# Side-chain swaps in an antibody Fv against a Hymenobacter J domain-containing protein

The starting design was an antibody Fv that sat against helices and an adjoining loop of a J domain-containing protein from Hymenobacter, with its heavy chain (HC) making most of the contacts and its light chain (LC) at the edge. All structures and changes in binding described here were predicted by computation, not measured.

Target, possibly a single domain of the protein: MKEPPLQSYRARYAAFLLRWAQFSPALPKYYAALAQDRLRQKGHYGITDQQLYSLKNDGNMPDNPAIVDVLEELAKQYHPDKIRSEKDARKFLRTWEPRPGRKVQAALQAAA

Starting design: VH: QVQLVQSGAEVKKPGASVKVSCKASGYSLGVYYIHWVRQAPGQGLEWIGKILTELDLAHFNQKFEDRATLTVDRSTSTVYMELSSLRSEDTAVYYCAKSNSGYLQYWGQGTTVTVSS VL: DIQMTQSPSSLSASVGDRVTITCRTSGNIDGYLAWYQQKPGKAPKLLIYNADILQDAVPSRFSGSGSGTDYTLTISSLQPEDFATYYCQHYYKGSYTFGGGTKVEIK

Predicted structure:
């Protein structure tokens, strides 16, 4: 009997979101380049900067859990004082929703 | 396809409470938010609050913060909105709506709540 | 605490007319604005999100534009089924405020 994948996905996503809400404000300015270096050192290749931006900016859970581990590691190294407590992360999540992938209206202005 | 089915109409006296249900079906990956919006007769839309169902995190319009409660039964995918200390001006159609990114993509059919003596 | 001013509150138009509805905000909402259509006795229906992205299955005669504090819904050629009330709504930084609505009536 198959587990319902959507319920398992929702539980994993909720756990990720709580973790992300704790570490994401503590990421350093150039976190994508730093993360790429660490991911390569750990044997993880083919991760794009867009995947890293999508996680940090939009709260999108990656398929590869090493990405989350590396970003959390960077947050703890560079700005441990900006890591939210679980209580503060839950407070942040009360008002937060993921932003849809932005389409800047640049295409309309370029056509003008 | 996401569907939102709400409970039936309610008639209440002032001072009572009402609890409206919103059952979600269908699937949408990502974060699961249910919002509540009401509309008094002949009036516009008014946002009441939202709940992030997987973490039971509710956020309210300040106007309703003291009287509104949002709860979830995850086993039935049902969200409940309770409004207490009802007044005649709470007479409205109450809608639930699902968002993923703040805009309200899927709406329930509405539940009429009438508060009269 | 961003306020929404939707105008006009009502308008009369004929089939085939170009209709424009505006929504102004008291502060920058960075394009996080949606437009809804509501017919009597029905739930609202999403038309446009993120200021200018047309929801699936919505006719192309509907379009949205604007940025910052000024946003516009345009119906390029009004059809009989478009007589309804229209609402804007922002969803900026955990706030969800609706405009007052614009009733579009047959002339």
């Amino acid at each position: 009997m198959k587990e319902p994948p959507l319920q398992s996905y929702r539980a994993r996503y909720a756990a990720f979101l709580l973790r992300w809400a704790q570490f994401s404000p503590a990421l350093p300015k150039y976190y994508a380049a730093l993360a790429q270096d660490r991911l390569r050192q750990k044997g993880h290749y083919g991760i794009t900067d867009q995947q890293l931006y999508s996680l940090k900016n939009d709260g999108n859970m990656p398929d590869n859990p090493a990405i989350v581990d590396v970003l959390e590691e960077l947050a703890k190294q560079y700005h441990p004082d900006k890591i939210r407590s679980e209580k503060d992360a839950r407070k942040f999540l009360r008002t937060w929703e993921p932003r849809p992938g932005r389409k800047v209206q640049a295409a309309l202005q370029a056509a003008a | 396809q996401v569907q939102l089915v709400q409970s039936g109409a309610e008639v209440k006296k002032p001072g009572a409470s009402v609890k409206v249900s919103c059952k979600a079906s269908g699937y949408s990956l990502g974060v699961y938010y249910i919002h509540w919006v009401r509309q008094a007769p002949g009036q516009g839309l008014e946002w009441i609050g939202k709940i992030l169902t997987e973490l039971d995190l509710a956020h309210f319009n300040q106007k309703f913060e003291d009287r509104a409660t949002l709860t979830v039964d995850r086993s039935t995918s049902t969200v409940y909105m309770e409004l207490s200390s009802l007044r005649s001006e709470d007479t409205a159609v109450y809608y639930c709506a699902k968002s993923n990114s703040g805009y309200l993509q899927y709406w329930g059919q509405g539940t009429t709540v009438t508060v009269s003596s | 605490d961003i306020q929404m001013t939707q105008s006009p509150s009502s308008l009369s138009a004929s089939v085939g007319d170009r209709v424009t509805i505006t929504c102004r905000t008291s502060g920058n909402i960075d394009g996080y604005l949606a437009w809804y259509q509501q017919k009597p006795g029905k739930a609202p229906k999403l038309l446009i999100y993120n200021a200018d992205i047309l929801q699936d299955a919505v006719p192309s005669r509907f379009s949205g534009s604007g940025s910052g504090t000024d946003y516009t819904l345009t119906i390029s050629s009004l059809q009989p089924e478009d007589f309804a009330t229209y609402y804007c709504q922002h969803y900026y930084k955990g706030s969800y405020t609706f405009g007052g609505g614009t009733k579009v009536e047959i002339k």

Binder residues carry HC or LC and are numbered sequentially along each chain; unprefixed residues belong to the target. CDR-H1 and CDR-H2 lay along the helix bearing Tyr9, Arg10, Tyr13 and Ala14, and CDR-H2 also reached Arg90, Leu93 and Arg94. Polar groups from both chains surrounded the loop residue Glu97. Each trial was compared with the reference, the best design up to that point.

## Trial 1: HC Y33W and LC Y32P

HC Tyr33 hydrogen-bonded to the Trp96 backbone and lay against Glu97, while LC Tyr32 touched Arg99. With both swapped, predicted affinity fell sharply. No reliable pose emerged; the indole may have crowded the target loop, or proline may have distorted CDR-L1.

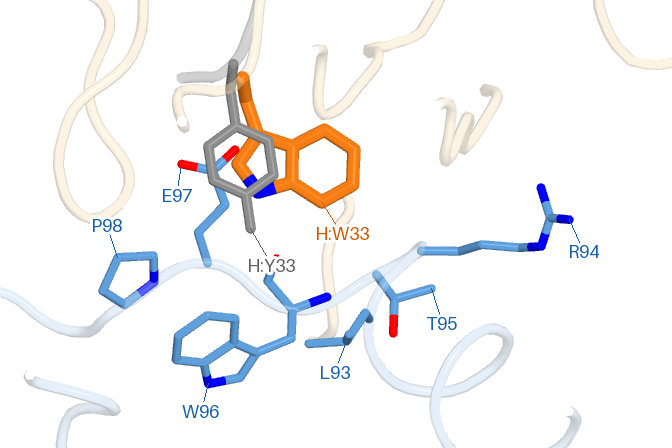
HC Y33W overlaid on the reference pose near Trp96 and Glu97, with the old side chain gray, the new one orange and target residues blue. The close-ups each come from a single predicted structure, whose polar contacts are dashed; the description keeps to bonds found in a majority of the models.

## Trial 2: HC Y33I and HC L52N

These swaps replaced HC Tyr33, beside Trp96 and Glu97, and HC Leu52, which grazed Leu17. They were predicted to diminish binding greatly. The complex could not be modelled with confidence, although a polar asparagine would plausibly suit Leu17 poorly.

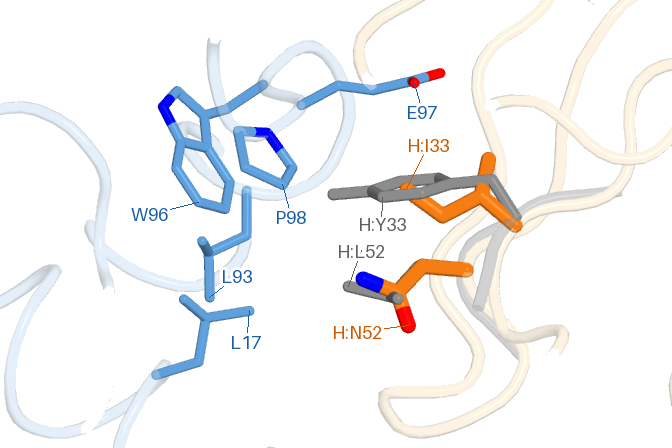
HC Y33I and L52N overlaid on the reference pose near Leu17, Trp96 and Glu97.

## Trial 3: HC Y32N and HC E54D

HC Tyr32 and HC Glu54 both rested on Arg10, the latter also on Ala14. Predicted affinity rose steeply, and the variant became the reference.

HC Asp54 formed a salt bridge with Arg10 and kept the Ala14 contact, while HC Asn32 only brushed Arg10. New backbone hydrogen bonds joined HC Ser28 to Arg10 and HC Gly30 to Tyr9 and Arg10. The shorter acid may have placed its charge better, and losing the ring may have let CDR-H1 settle closer.

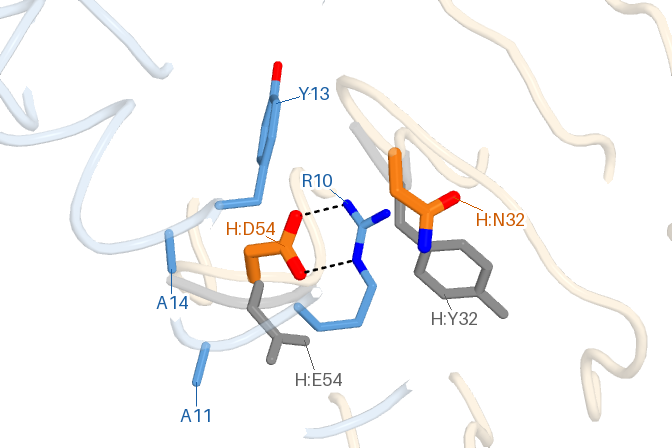
HC E54D and Y32N beside Arg10, Tyr13 and Ala14.

## Trial 4: HC V31F and HC L52W

HC Val31 nestled among Tyr13, Trp96 and Pro98, with a backbone hydrogen bond to Tyr13, and HC Leu52 now lay against Leu17. Enlarging both caused a large fall in predicted affinity. No trustworthy pose was obtained, perhaps because there was too little room for the rings.

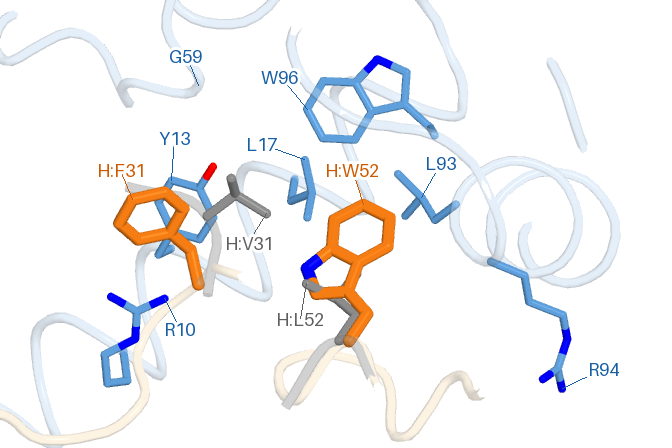
HC V31F and L52W overlaid on the reference pose near Tyr13, Leu17 and Trp96.

## Trial 5: HC L29Y and HC L55V

HC Leu29 contacted Tyr9, and HC Leu55 contacted Ala14. This pair was predicted to diminish binding severely.

HC Tyr29 stayed on Tyr9, but HC Val55 moved to Leu18 and made a backbone hydrogen bond with Arg90. HC Val31 lost its bond to Tyr13, and HC His59 replaced HC Leu57 against Arg94. The branched valine may have disturbed how CDR-H2 sat.

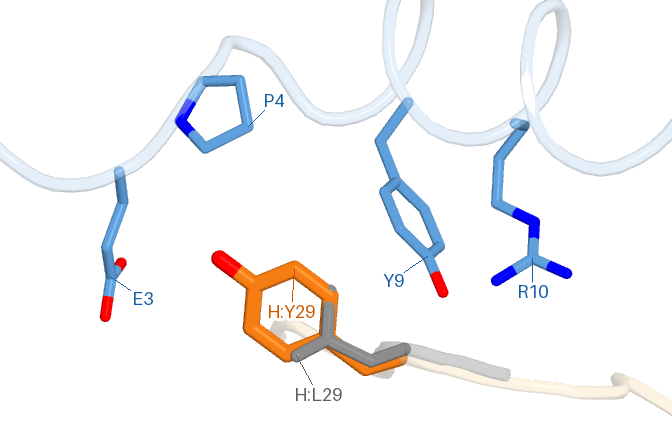
HC L29Y near Glu3, Tyr9 and Arg10.

## Trial 6: HC V31K and LC Y32F

HC Val31 sat among Tyr13, Trp96 and Pro98, and LC Tyr32 touched Pro100 in this reference. Predicted affinity again fell a long way.

HC Lys31 reached the Asp58 backbone but lost Pro98 and the bond to Tyr13. LC Phe32 met Arg99 and Pro100, and LC Asp30 gained a salt bridge with Arg99. Placing a long, charged side chain in a largely nonpolar niche probably outweighed these gains.

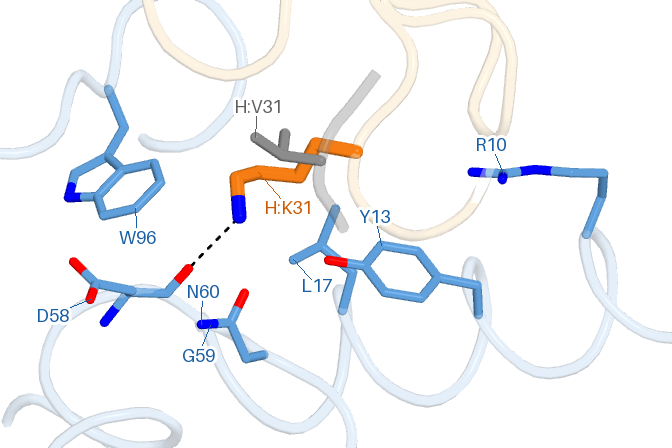
HC V31K near Tyr13, Asp58 and Trp96.

## Trial 7: HC S28Y and HC L29Y

HC Ser28 offered only a backbone hydrogen bond to Arg10, and HC Leu29 leaned on Tyr9. The two tyrosines were predicted to boost binding and were carried forward.

HC Tyr28 kept that bond and covered Leu6 and Arg10, while HC Tyr29 retained Tyr9 and hydrogen-bonded to Glu3. The added surface apparently outweighed lost packing of HC Tyr33 on Glu97 and HC Leu55 on Ala14. The result also suggested that L55V had been the liability in trial 5.

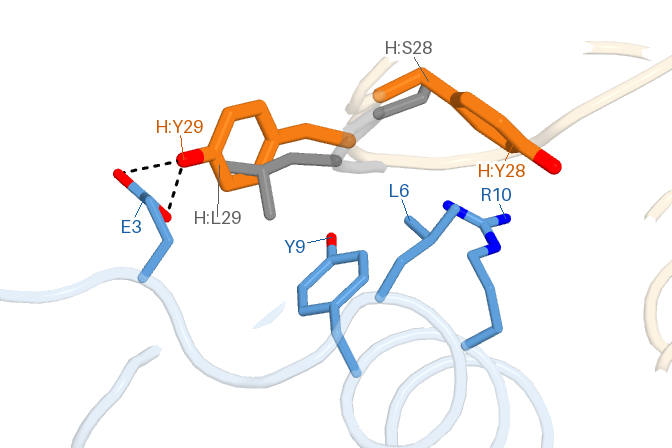
HC S28Y and L29Y with Glu3, Leu6, Tyr9 and Arg10.

## Trial 8: HC D54G and LC Y92W

HC Asp54 paired with Arg10 and touched Ala14, whereas LC Tyr92 scarcely reached Arg99. Predicted affinity fell.

HC Gly54 barely met Ala14, and LC Trp92 found no lasting partner. HC Tyr27 lost its contacts with Glu3 and Pro4, and HC Tyr28 left Leu6. Arg10 gained hydrogen bonds from HC Tyr28 and HC Ser77, but these seemed a poor substitute for the salt bridge.

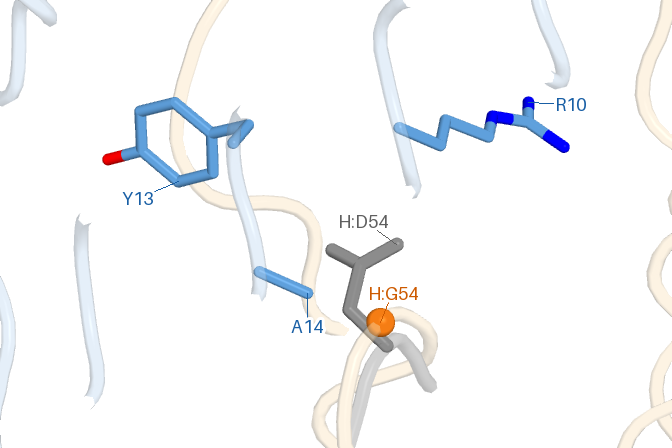
HC D54G beside Arg10, Tyr13 and Ala14.

## Trial 9: HC G26L and HC L57D

HC Gly26 skimmed Leu6, and HC Leu57 lay against Arg90 and Arg94. Swapping them was predicted to diminish binding markedly.

HC Asp57 formed salt bridges with both arginines, but HC Leu26 made no stable contact and the pose shifted. HC Tyr27 came away from Glu3 and Pro4, and HC Tyr28 from Leu6. Either swap could have caused the shift, which the new charge pairs apparently did not repay.

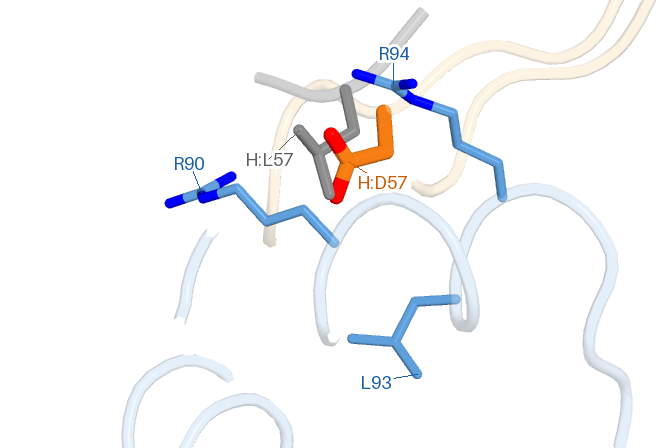
HC L57D near Arg90, Leu93 and Arg94.

## Trial 10: HC Y28R and HC G30P

HC Tyr28 covered Leu6 and Arg10, and the HC Gly30 backbone bonded to Tyr9 and Arg10. A steep fall in predicted affinity followed.

HC Arg28 held no steady contact, possibly repelled by Arg10. HC Pro30 touched Tyr13 and Asn60 and kept the Arg10 bond but lost the one to Tyr9, consistent with proline lacking a backbone NH. HC Tyr27 and HC Tyr29 both released Glu3.

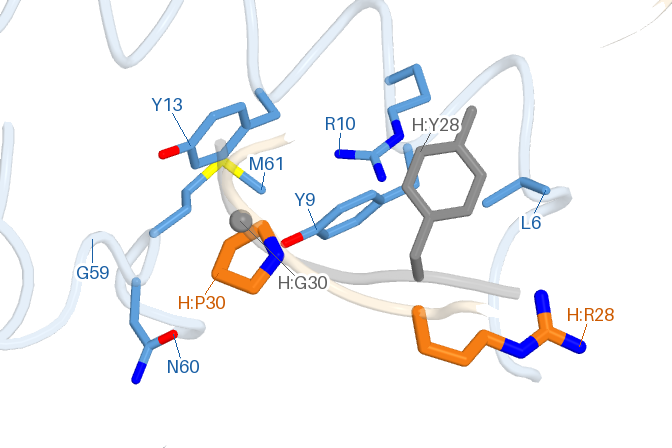
HC G30P and Y28R near Leu6, Tyr9, Arg10 and Tyr13.

## Trial 11: HC Y33I and LC Y32D

HC Tyr33 now bonded to the backbones of Leu93 and Trp96 and leaned on Trp96, while LC Tyr32 rested on Arg99. Predicted affinity rose, making this variant the reference.

LC Asp32 formed salt bridges with Arg99 and Arg102, and HC Ile33 sat against Glu97. HC His35 gained a hydrogen bond to Glu97, and HC Lys50 bonded to the backbones of Thr95 and Trp96. The acid probably complemented the basic loop, and isoleucine may have given its neighbours room. The earlier fall with Y33I may therefore have reflected L52N or the different background.

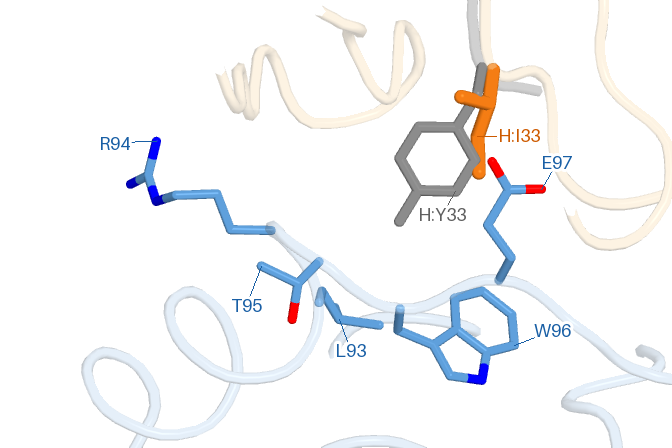
HC Y33I beside Thr95, Trp96 and Glu97.

## Trial 12: HC Y28V and HC D54I

Both original residues engaged Arg10, HC Tyr28 by packing and a backbone bond, and HC Asp54 by charge. Their replacement was predicted to diminish binding substantially.

HC Val28 had no persistent contact, and HC Ile54 lay against Arg10, Tyr13 and Ala14 without a salt bridge. The pose moved, and CDR-H1 lost contacts with Leu6 and Tyr9. Nonpolar packing seemed unable to replace the ring and acid around Arg10.

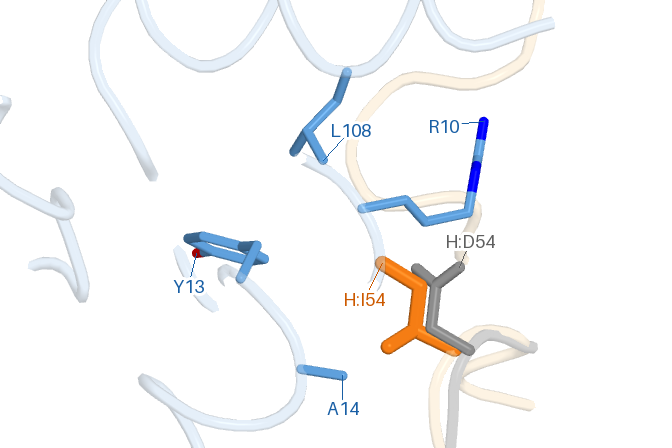
HC D54I near Arg10, Tyr13 and Ala14, with the old binder overlaid on the new pose.

## Trial 13: HC Y28F and LC G31Y

HC Tyr28 spanned Leu6 and Arg10, and LC Gly31 lay just within reach of Arg102. Predicted affinity was essentially unchanged, so the reference was kept.

HC Phe28 stayed on Arg10 but lost Leu6 and the backbone bond, while LC Tyr31 settled against Arg102. The ring at HC position 28 may have mattered more than its hydroxyl, or a loss and a gain may have cancelled.

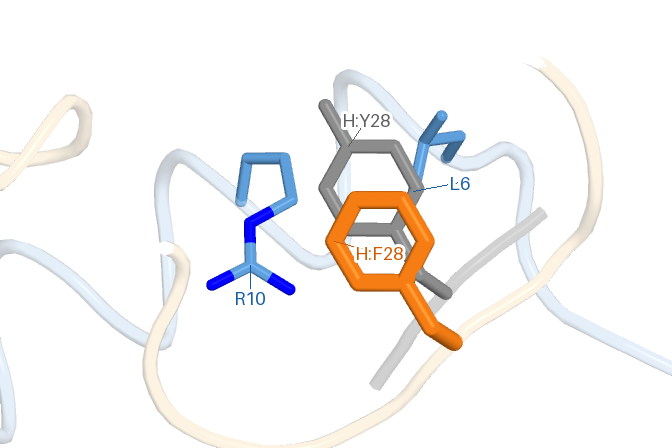
HC Y28F beside Leu6 and Arg10.

## Trial 14: HC I33L and HC H59R

HC Ile33 touched Glu97, and HC His59 lay against Arg94 and Thr95. Predicted affinity fell heavily. Without a dependable pose the cause was uncertain, though an arginine beside Arg94 could have been repelled.

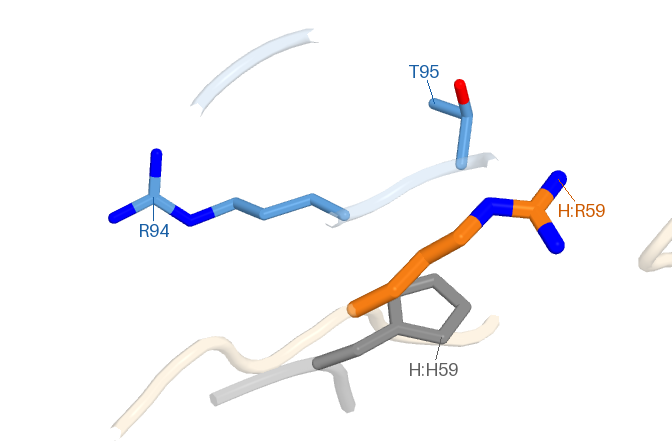
HC H59R near Arg94 and Thr95.

## Trial 15: HC G102E and LC Y92K

The HC Gly102 backbone bonded to Glu97, and LC Tyr92 had no stable target contact. These swaps were predicted to diminish binding greatly. No credible pose was found; glutamate beside Glu97 and lysine near Arg99 would each have brought like charges together.

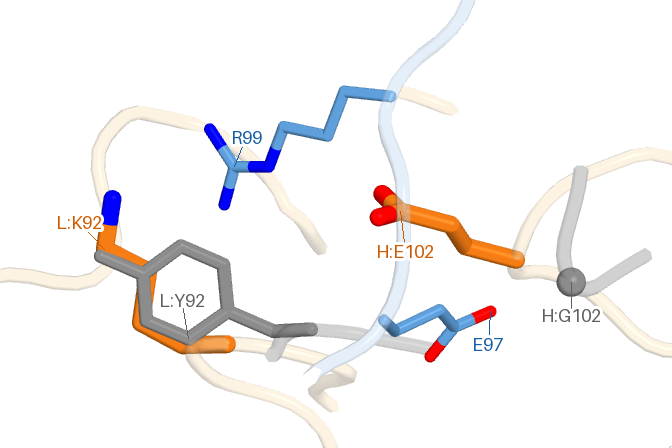
HC G102E and LC Y92K near Glu97 and Arg99.

## The best design and what the target favors

The best design came from trial 11 and carried HC S28Y, L29Y, Y32N, Y33I and E54D with LC Y32D. Its interface was modelled confidently, and its predicted affinity was far above that of the start.

Final design: VH: QVQLVQSGAEVKKPGASVKVSCKASGYYYGVNIIHWVRQAPGQGLEWIGKILTDLDLAHFNQKFEDRATLTVDRSTSTVYMELSSLRSEDTAVYYCAKSNSGYLQYWGQGTTVTVSS VL: DIQMTQSPSSLSASVGDRVTITCRTSGNIDGDLAWYQQKPGKAPKLLIYNADILQDAVPSRFSGSGSGTDYTLTISSLQPEDFATYYCQHYYKGSYTFGGGTKVEIK

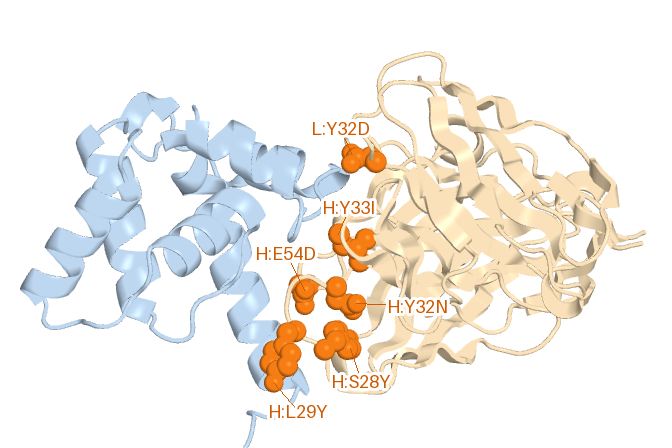
The final complex, with the target pale blue, the binder pale orange and side chains changed from the start as orange spheres.

Because swaps came in pairs, individual preferences remained inferences. Along the stretch from Glu3 to Ala14, the predictions favored aromatic rings at HC positions 27 to 29, glycine at HC 30 for backbone bonding, and aspartate at HC 54 facing Arg10, alongside a small residue at HC 32. Modest nonpolar side chains suited the rest of the helical surface: HC Val31 against Tyr13 and Trp96, and leucines at HC 52, 55 and 57.

At the loop, the predictions favored preserving the polar cluster around Glu97, formed by HC His35, HC Lys50, HC Ser99, the HC Gly102 backbone and LC Tyr96. Isoleucine at HC 33 fitted beside it when paired with an acid at LC 32 facing Arg99 and Arg102. They disfavored extra bulk at HC 31, 33 and 52, proline in the contacting loops, like charges near Arg10, Arg94 or Glu97, and new salt bridges that came with a loosened CDR-H1.